The starting design is a nanobody set against the ribonuclease VapC from Acidobacteriota. All structures and binding outcomes here are computational predictions, and none comes from an experiment.

Target sequence: MNNNDVFLIDTSAWILVLRRDAPEKVKALVDQLLARDLAATTDVIFLELLAGSKTEKEFEELKQDLEAVLHFPIIQEFWIKAARLYFALRRKGITVPTIDVLIATIAIENGAGVVHADQHFDMLSQHTELKTRNLLQVV

Starting nanobody: QVQLVESGGGLVQAGGSLRLSCAASGFTVDSVNMAWYRQAPGKEREWVAAIMRETGDTKYADSVKGRFTISRDNAKNTVYLQMNSLKPEDTAVYYCYVYYGGTYWGQGTQVTVSA

Folding the sequences together gives this model.
């Protein structure tokens, strides 16, 4: 499996891009991924992003945005793979939230990277084959 | 309401070809991103190919790139996977997949490639 040019857009990246004060370079990077069909999502990101919506209109607009990109299902085996990765990291003294480990597992198993604004994904990339793009470093 | 029905699987010798079909109902195939997955015995289900809505841009796993082609026929509301130069390691159940207000899988179609 290889989606080398595709990136899961993590919830932290969506939140950053949707801020009124989002840097134009950050918006442009995500817009470019969307325009080139290089963005993906998964169910956990749907949950996190939509649950944080303030209005029904925002909820429906974000839902439509997420439905427009490639969707990676959470394959049944990915739950155990994520658990094993989390377990291995903890034995090395590395603590990353389980949800971020799951998102990383989904990306790795699909050969995709993660676009994010959450330092936990940088930690994951240092200890796994995960490719990352940190939006906080683009400005 | 959403339904995916795969067909076209079978037994084929290495080097041969097969064309899989995924007939969709409950949505139009050019309004959503569509994908093929496969699951070999004792292995996890893995992504094979995708076709993007509207644009029709295609993406492939490295293991099948250059040998497999995903396409669609909007008039028949059907997505295809043309599989050429088949190898024994391509032996798997092949599934059509869509996200359309939820995750939907077809029943799968068996492809067996003999040496």
């Amino acid at each position: 499996m290889n989606n080398n040019d595709v990136f899961l857009i993590d919830t932290s990246a969506w939140i950053l891009v949707l801020r009124r004060d989002a840097p134009e370079k950050v918006k442009a990077l995500v817009d470019q991924l969307l325009a080139r069909d290089l963005a993906a999502t998964t169910d956990v990101i749907f949950l996190e992003l939509l649950a944080g919506s303030k209005t029904e209109k925002e909820f429906e607009e974000l839902k439509q945005d997420l439905e427009a990109v490639l969707h990676f299902p959470i394959i049944q085996e990915f739950w155990i793979k994520a658990a094993r990765l989390y377990f291995a990291l903890r034995r090395k003294g590395i603590t990353v939230p389980t949800i971020d480990v799951l998102i990383a597992t989904i990306a790795i198993e699909n050969g995709a990277g993660v676009v994010h604004a959450d330092q936990h994904f940088d930690m994951l990339s240092q200890h796994t084959e995960l490719k990352t793009r940190n939006l906080l470093q683009v400005v | 309401q959403v339904q995916l029905v795969e067909s076209g699987g079978g037994l084929v010798q290495a080097g041969g070809s097969l064309r899989l079909s995924c007939a969709a109902s409950g949505f139009t195939v050019d309004s959503v991103n569509m994908a093929w997955y496969r699951q070999a015995p004792g292995k996890e289900r893995e992504w094979v190919a995708a076709i993007m809505r509207e644009t029709g841009d295609t993406k492939y796993a490295d293991s099948v790139k250059g040998r497999f082609t995903i396409s669609r026929d909007n008039a028949k509301n059907t997505v295809y996977l043309q599989m050429n130069s088949l190898k024994p390691e391509d032996t798997a159940v092949y599934y059509c997949y869509v996200y359309y207000g939820g995750t939907y899988w077809g029943q799968g179609t068996q492809v067996t490639v003999s040496a």

Both chains are numbered sequentially, without an antibody numbering scheme. The nanobody's CDR1 meets the target backbone at A68 and V69, CDR2 lies across target D37, A68 and L70, and CDR3 reaches target F46, H71 and P73. The framework joins in: Y37, R45 and W105 cover target P73 and I75, while E44 forms a salt bridge with target K81. Every mutation below is in the nanobody, and each round is compared with the reference, the best design up to that point.

The first round makes D57N in CDR2, where the aspartate sits near another negative charge, target D37. Predicted affinity is higher. The asparagine hydrogen-bonds to D37, so the likely explanation is that a similarly sized amide trades repulsion for attraction. N57 enters the reference.

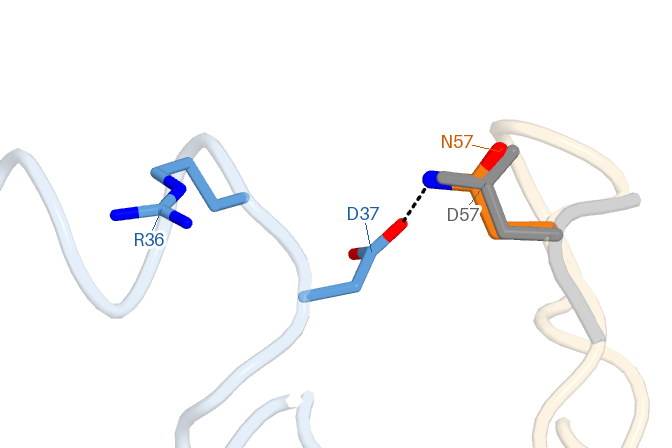
D57N beside target R36 and D37, with the old side chain in gray, the new one in orange and target residues in blue. Throughout, dashed lines are the polar contacts of just the one model drawn; the text counts only contacts that most of the models share.

Round 2 combines N57A, T58S and Y97N. N57 holds the bond to D37, T58 has no regular partner, and Y97 in CDR3 bonds to target H71 while resting on P73. Predicted affinity is far lower. The variant has no reliable placement on the target, and the blame cannot be assigned to any one mutation.

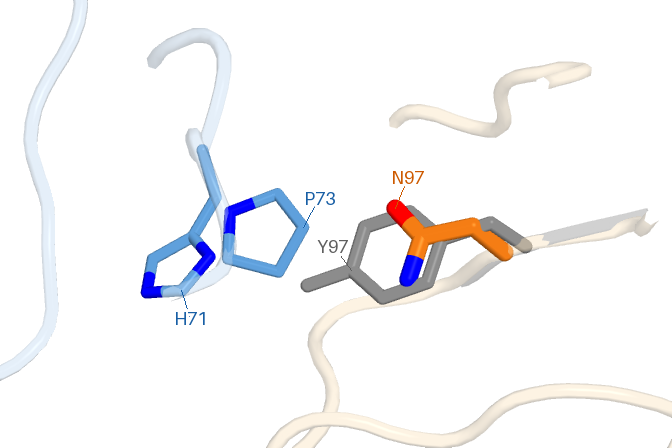
Y97N with target H71 and P73.

Round 3 tests N57A alone, removing the amide that bonds to D37. This is predicted to impair binding. Alanine only grazes D37, and nanobody K59 loses target V6, although D62 gains contact with target N2. Being uncharged is apparently not all that asparagine offers: its hydrogen bond seems to count too.

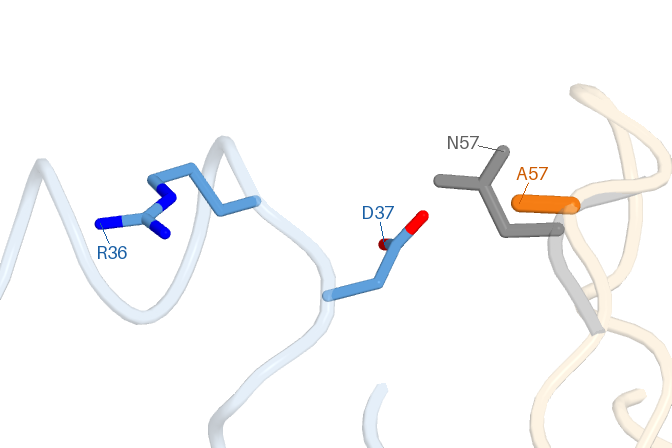
N57A with target R36 and D37.

Next is T55P, at a CDR2 threonine that also hydrogen-bonds to D37. Predicted affinity drops steeply. Proline makes no lasting target contact, and its ring may force an awkward shape on the loop.

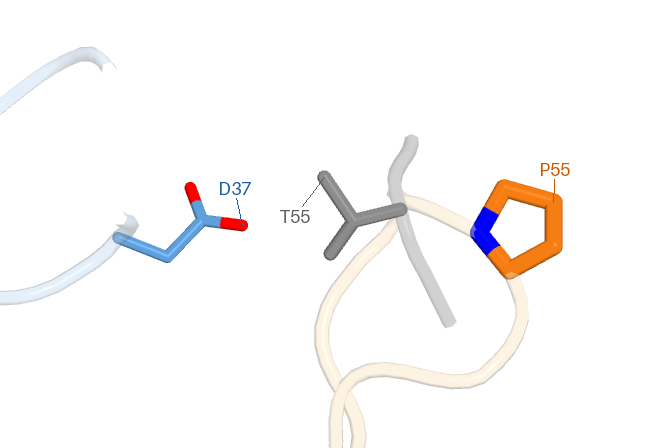
T55P with target D37.

In round 5, Y99F removes the hydroxyl from a CDR3 ring lying against target F46 and H71. The mutation is predicted to improve binding. Phenylalanine keeps those neighbors and adds target E67. Nearby, the G101 backbone now bonds to E67 and T103 bonds to target D43, suggesting that the loop settles better without the hydroxyl. F99 is carried forward.

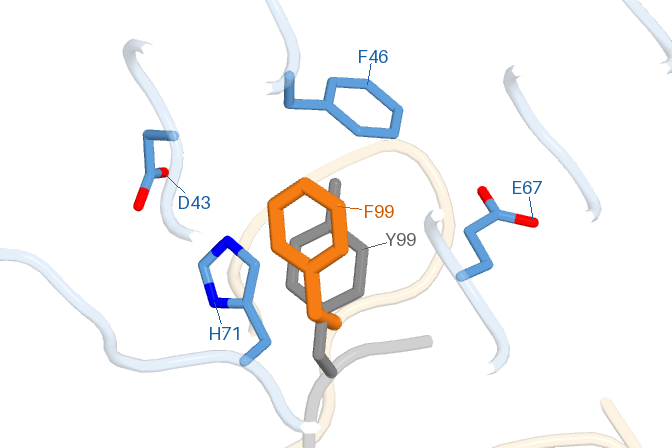
Y99F among target D43, F46, E67 and H71.

Round 6 brings M52P to CDR2, where methionine spans target D37 and L70. Predicted affinity is much lower, and the binding position becomes uncertain. Proline lacks methionine's reach and constrains the backbone, and either could be responsible.

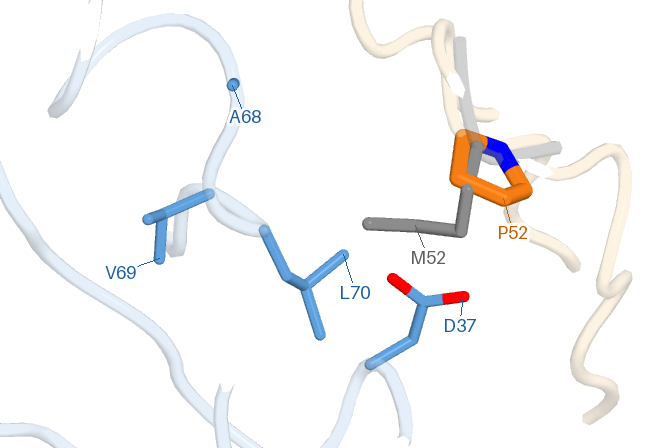
M52P, overlaid on the earlier design's pose, with target D37, A68, V69 and L70.

M52W, T55K and F99A arrive together in round 7. They replace the methionine on D37 and L70, the threonine bonded to D37, and the ring against F46, E67 and H71. The set is predicted to impair binding severely. No dependable complex emerges. Crowding in CDR2 and a gap under CDR3 are both plausible, but this round cannot separate them.

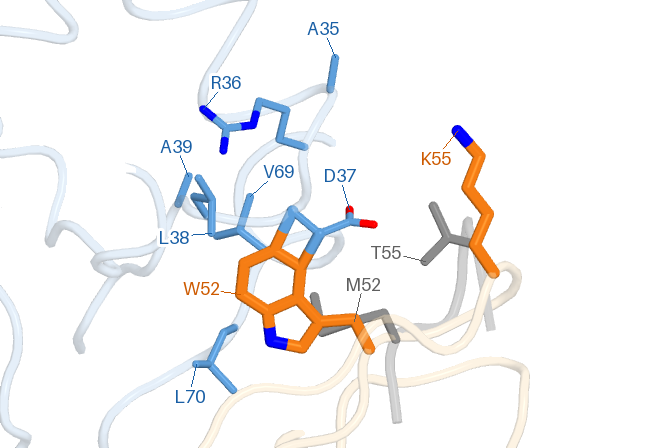
M52W and T55K near target residues including D37, V69 and L70.

Round 8 is G101D, at the CDR3 glycine whose backbone bonds to E67. Predicted affinity is lower. The aspartate merely brushes target K63, the bond to E67 disappears, and so do the contacts from F99 to E67 and from T103 to D43. The loop may need glycine's flexibility, or may resist bringing an acid close to E67.

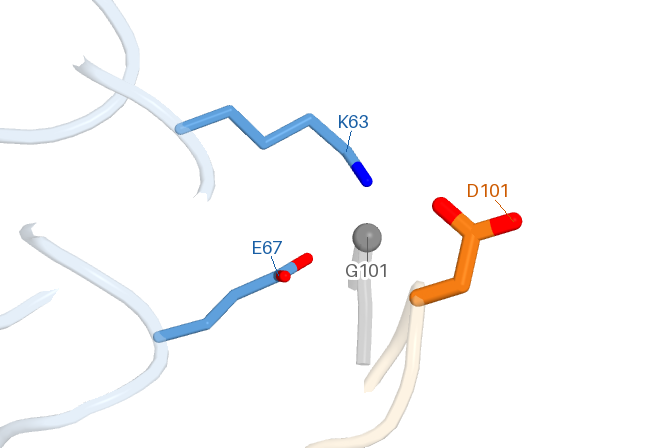
G101D with target K63 and E67.

One position back, round 9 makes Y100S, replacing a tyrosine in only faint contact with E67. Here predicted affinity falls. Serine touches E67 just as lightly, but T103 loses its bond to D43. The ring may help hold CDR3 in shape.

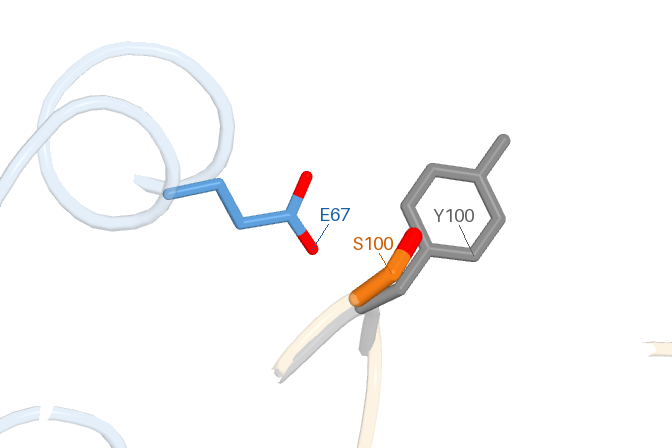
Y100S with target E67.

Round 10 tries E54Q in CDR2, where glutamate skims target A68. It is predicted to impair binding. Glutamine has no consistent partner, and the bond from T103 to D43 is again lost. The local contacts offer little explanation.

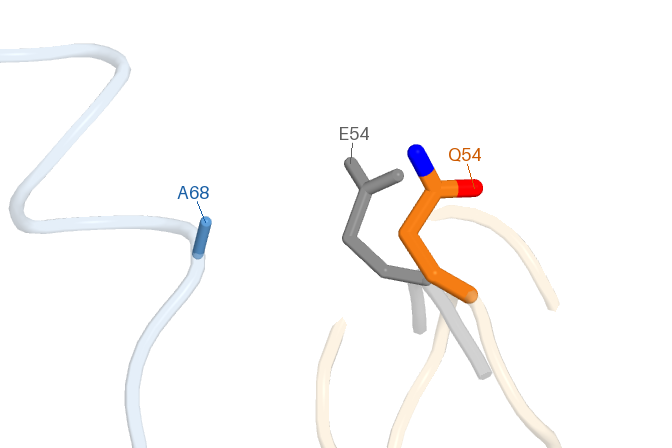
E54Q with target A68.

Round 11 groups N33Y, R53A and T55S. N33 in CDR1 bonds to the backbone of target A68 and V69, R53 leans on A68, and T55 bonds to D37. Predicted affinity is much higher. Y33 lies across target V69, L70 and H71 and makes a backbone-to-backbone hydrogen bond with E67. A53 still meets A68, while S55 is only just in reach of D37.

The fit shifts elsewhere too: K59 gains L70, Y97 presses against H71 and Y100 against E67, while R45 leaves I75 and D62 loses its packing against N2. Broader coverage of target residues 67 to 71 is a plausible reason for the gain, though this round alone cannot divide the credit. All three mutations join the reference.

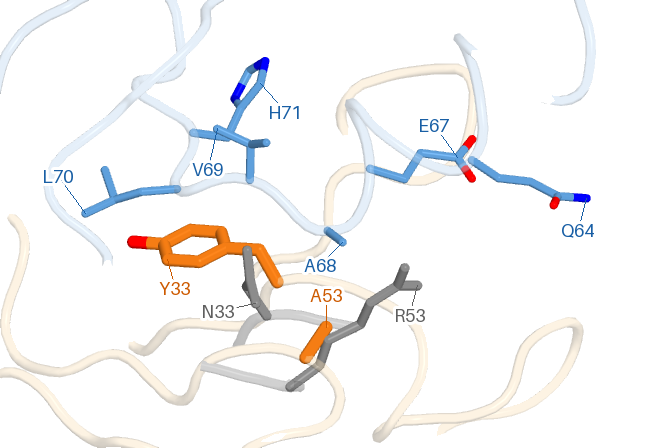
N33Y and R53A beside target Q64 and the stretch from E67 to H71.

Round 12 makes Y33D, replacing the ring that covers V69, L70 and H71. This is predicted to impair binding sharply, and the nanobody can no longer be placed with confidence. A short acid probably suits neither the greasy V69 and L70 nor the nearby negative charge of E67.

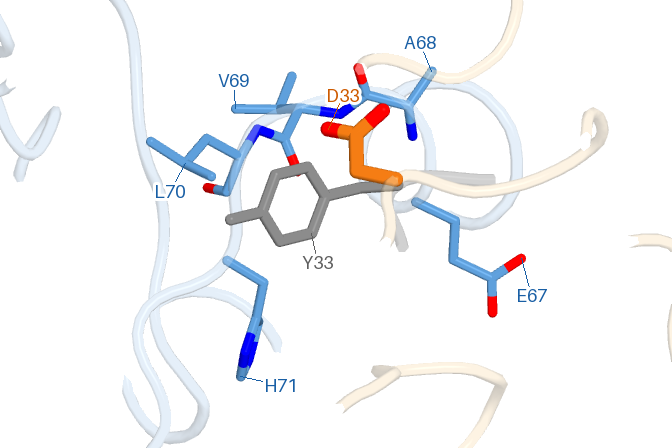
Y33D with the target stretch from E67 to H71.

S31N, in round 13, alters a CDR1 serine at the fringe of A68. Predicted affinity is about the same. Asparagine makes only glancing contact with E67 and A68, as expected at a tolerant edge position. The reference keeps S31.

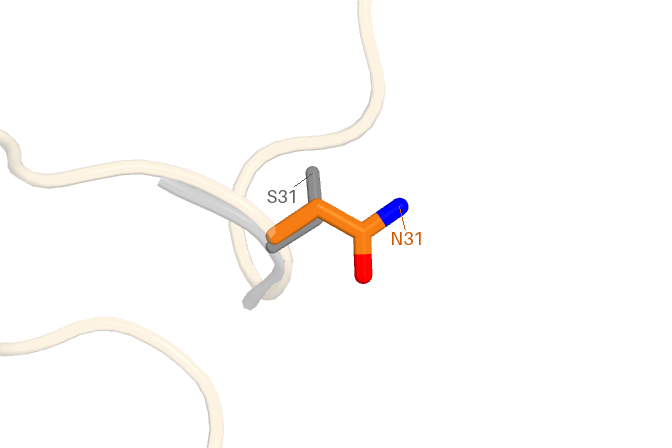
S31N, with no target residue close enough to draw.

Round 14 changes CDR3 with Y97R, F99M and G101I. Y97 engages H71 and P73, F99 sits among D43, F46, E67 and H71, and G101 bonds to E67. Predicted affinity is far lower, with no trustworthy model of the complex. Losing both rings and the glycine may undo the loop's fit, but their individual effects are unknown.

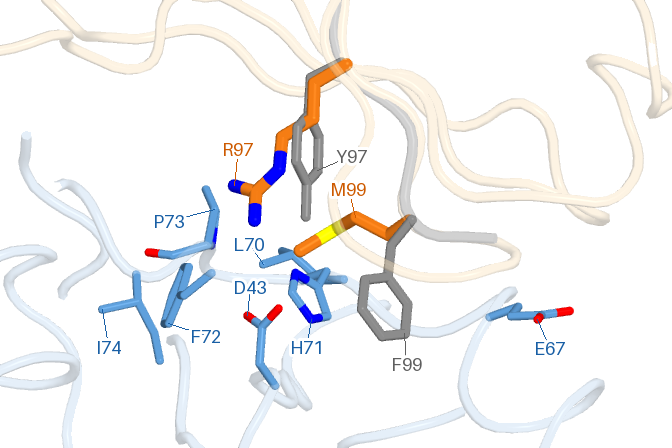
F99M and Y97R, overlaid on the earlier design's pose, near target residues including D43, E67, H71 and P73.

In round 15, A53R restores the original arginine where alanine rests on A68. Predicted affinity falls a long way. Arginine still touches A68, and D62 even gains a bond to N2, so the contacts do not explain the loss. Perhaps the long, charged side chain is costly to fit into this spot. The reversal does show that A53 matters in the current design.

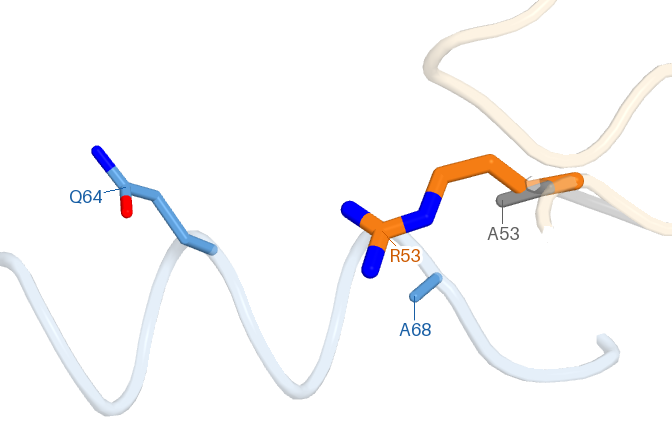
A53R with target Q64 and A68.

Round 16 combines S31G, S55F and N57E. The serines lightly touch A68 and D37 respectively, and N57 bonds to D37. The combination is predicted to impair binding. G31 stays marginal, F55 finds no stable partner, and E57 only grazes D37. An acid returning beside D37 is a reasonable suspect given round 1, though it is not tested alone.

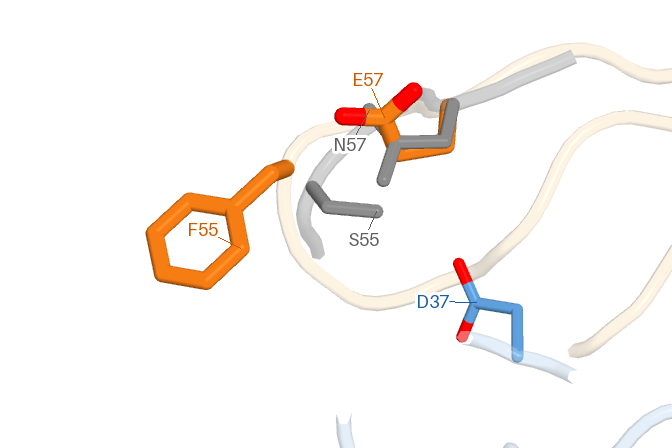
N57E and S55F with target D37.

Round 17 pairs mutations at those same serines, S31E and S55L, with Y97F, at the tyrosine that bonds to H71 and lies against H71 and P73. There is little change in predicted affinity. E31 remains peripheral, L55 has no steady partner, and F97 keeps the ring contacts without the hydrogen bond. W47 loses target M1, and F99 loses E67. The hydroxyl at 97 looks dispensable, unless the other mutations mask its loss. The reference stands.

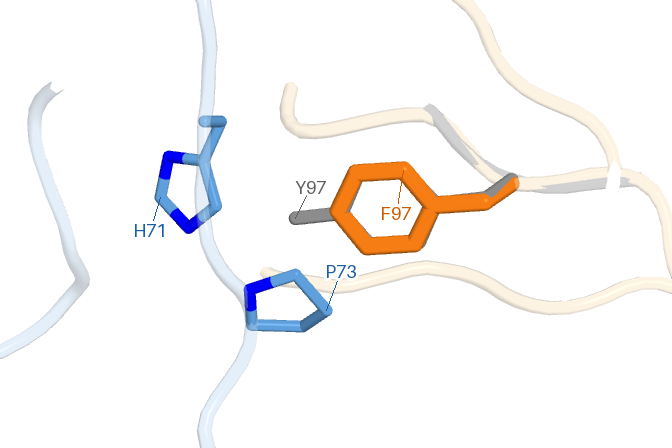
Y97F with target H71 and P73.

Round 18 makes N57R, again at the amide bonded to D37. Predicted affinity holds roughly level. Arginine forms a salt bridge with D37 and bonds to the backbone of target A35, while K59 gains M1. The cost of ordering and desolvating a long side chain may cancel these gains. N57 stays.

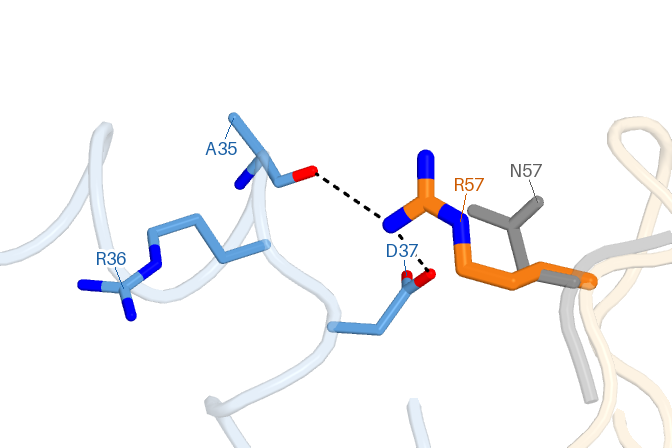
N57R with target A35, R36 and D37.

The best design overall comes from round 11 and carries N33Y, R53A, T55S, D57N and Y99F. Its interface is modelled with confidence, and its predicted affinity is far higher than that of the starting nanobody.

Final nanobody: QVQLVESGGGLVQAGGSLRLSCAASGFTVDSVYMAWYRQAPGKEREWVAAIMAESGNTKYADSVKGRFTISRDNAKNTVYLQMNSLKPEDTAVYYCYVFYGGTYWGQGTQVTVSA

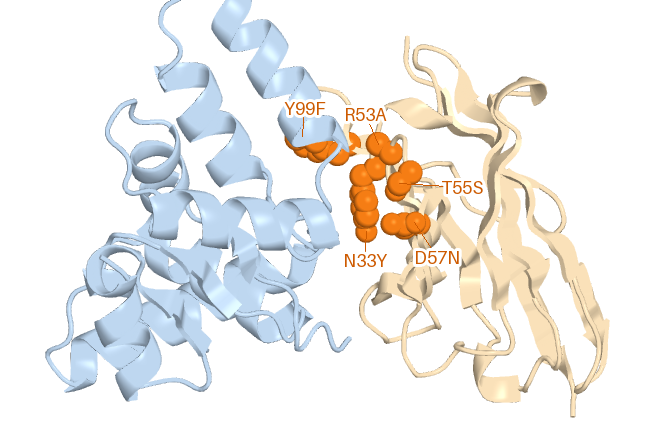
The final complex, with the target in pale blue, the nanobody in pale orange and side chains that differ from the start as orange spheres.

For this target, the predictions favor aromatic cover along E67 to P73: tyrosine at nanobody position 33 over V69, L70 and H71, phenylalanine at 99 against F46 and H71, and a ring at 97 on H71 and P73. They favor keeping Y100 and G101, with CDR3 bonded to target E67 and D43. In CDR2 they prefer methionine at 52, a small alanine at 53 against target A68, the original E54, and a hydrogen-bond donor at 57 facing target D37, where asparagine and arginine do about equally well.

The framework contacts with target P73, I75 and K81 persist in the final design, though their importance is untested. Position 31 appears forgiving, as does 55 apart from proline. The predictions argue against aspartate at 33, 57 or 101, proline at 52 or 55, and arginine at 53.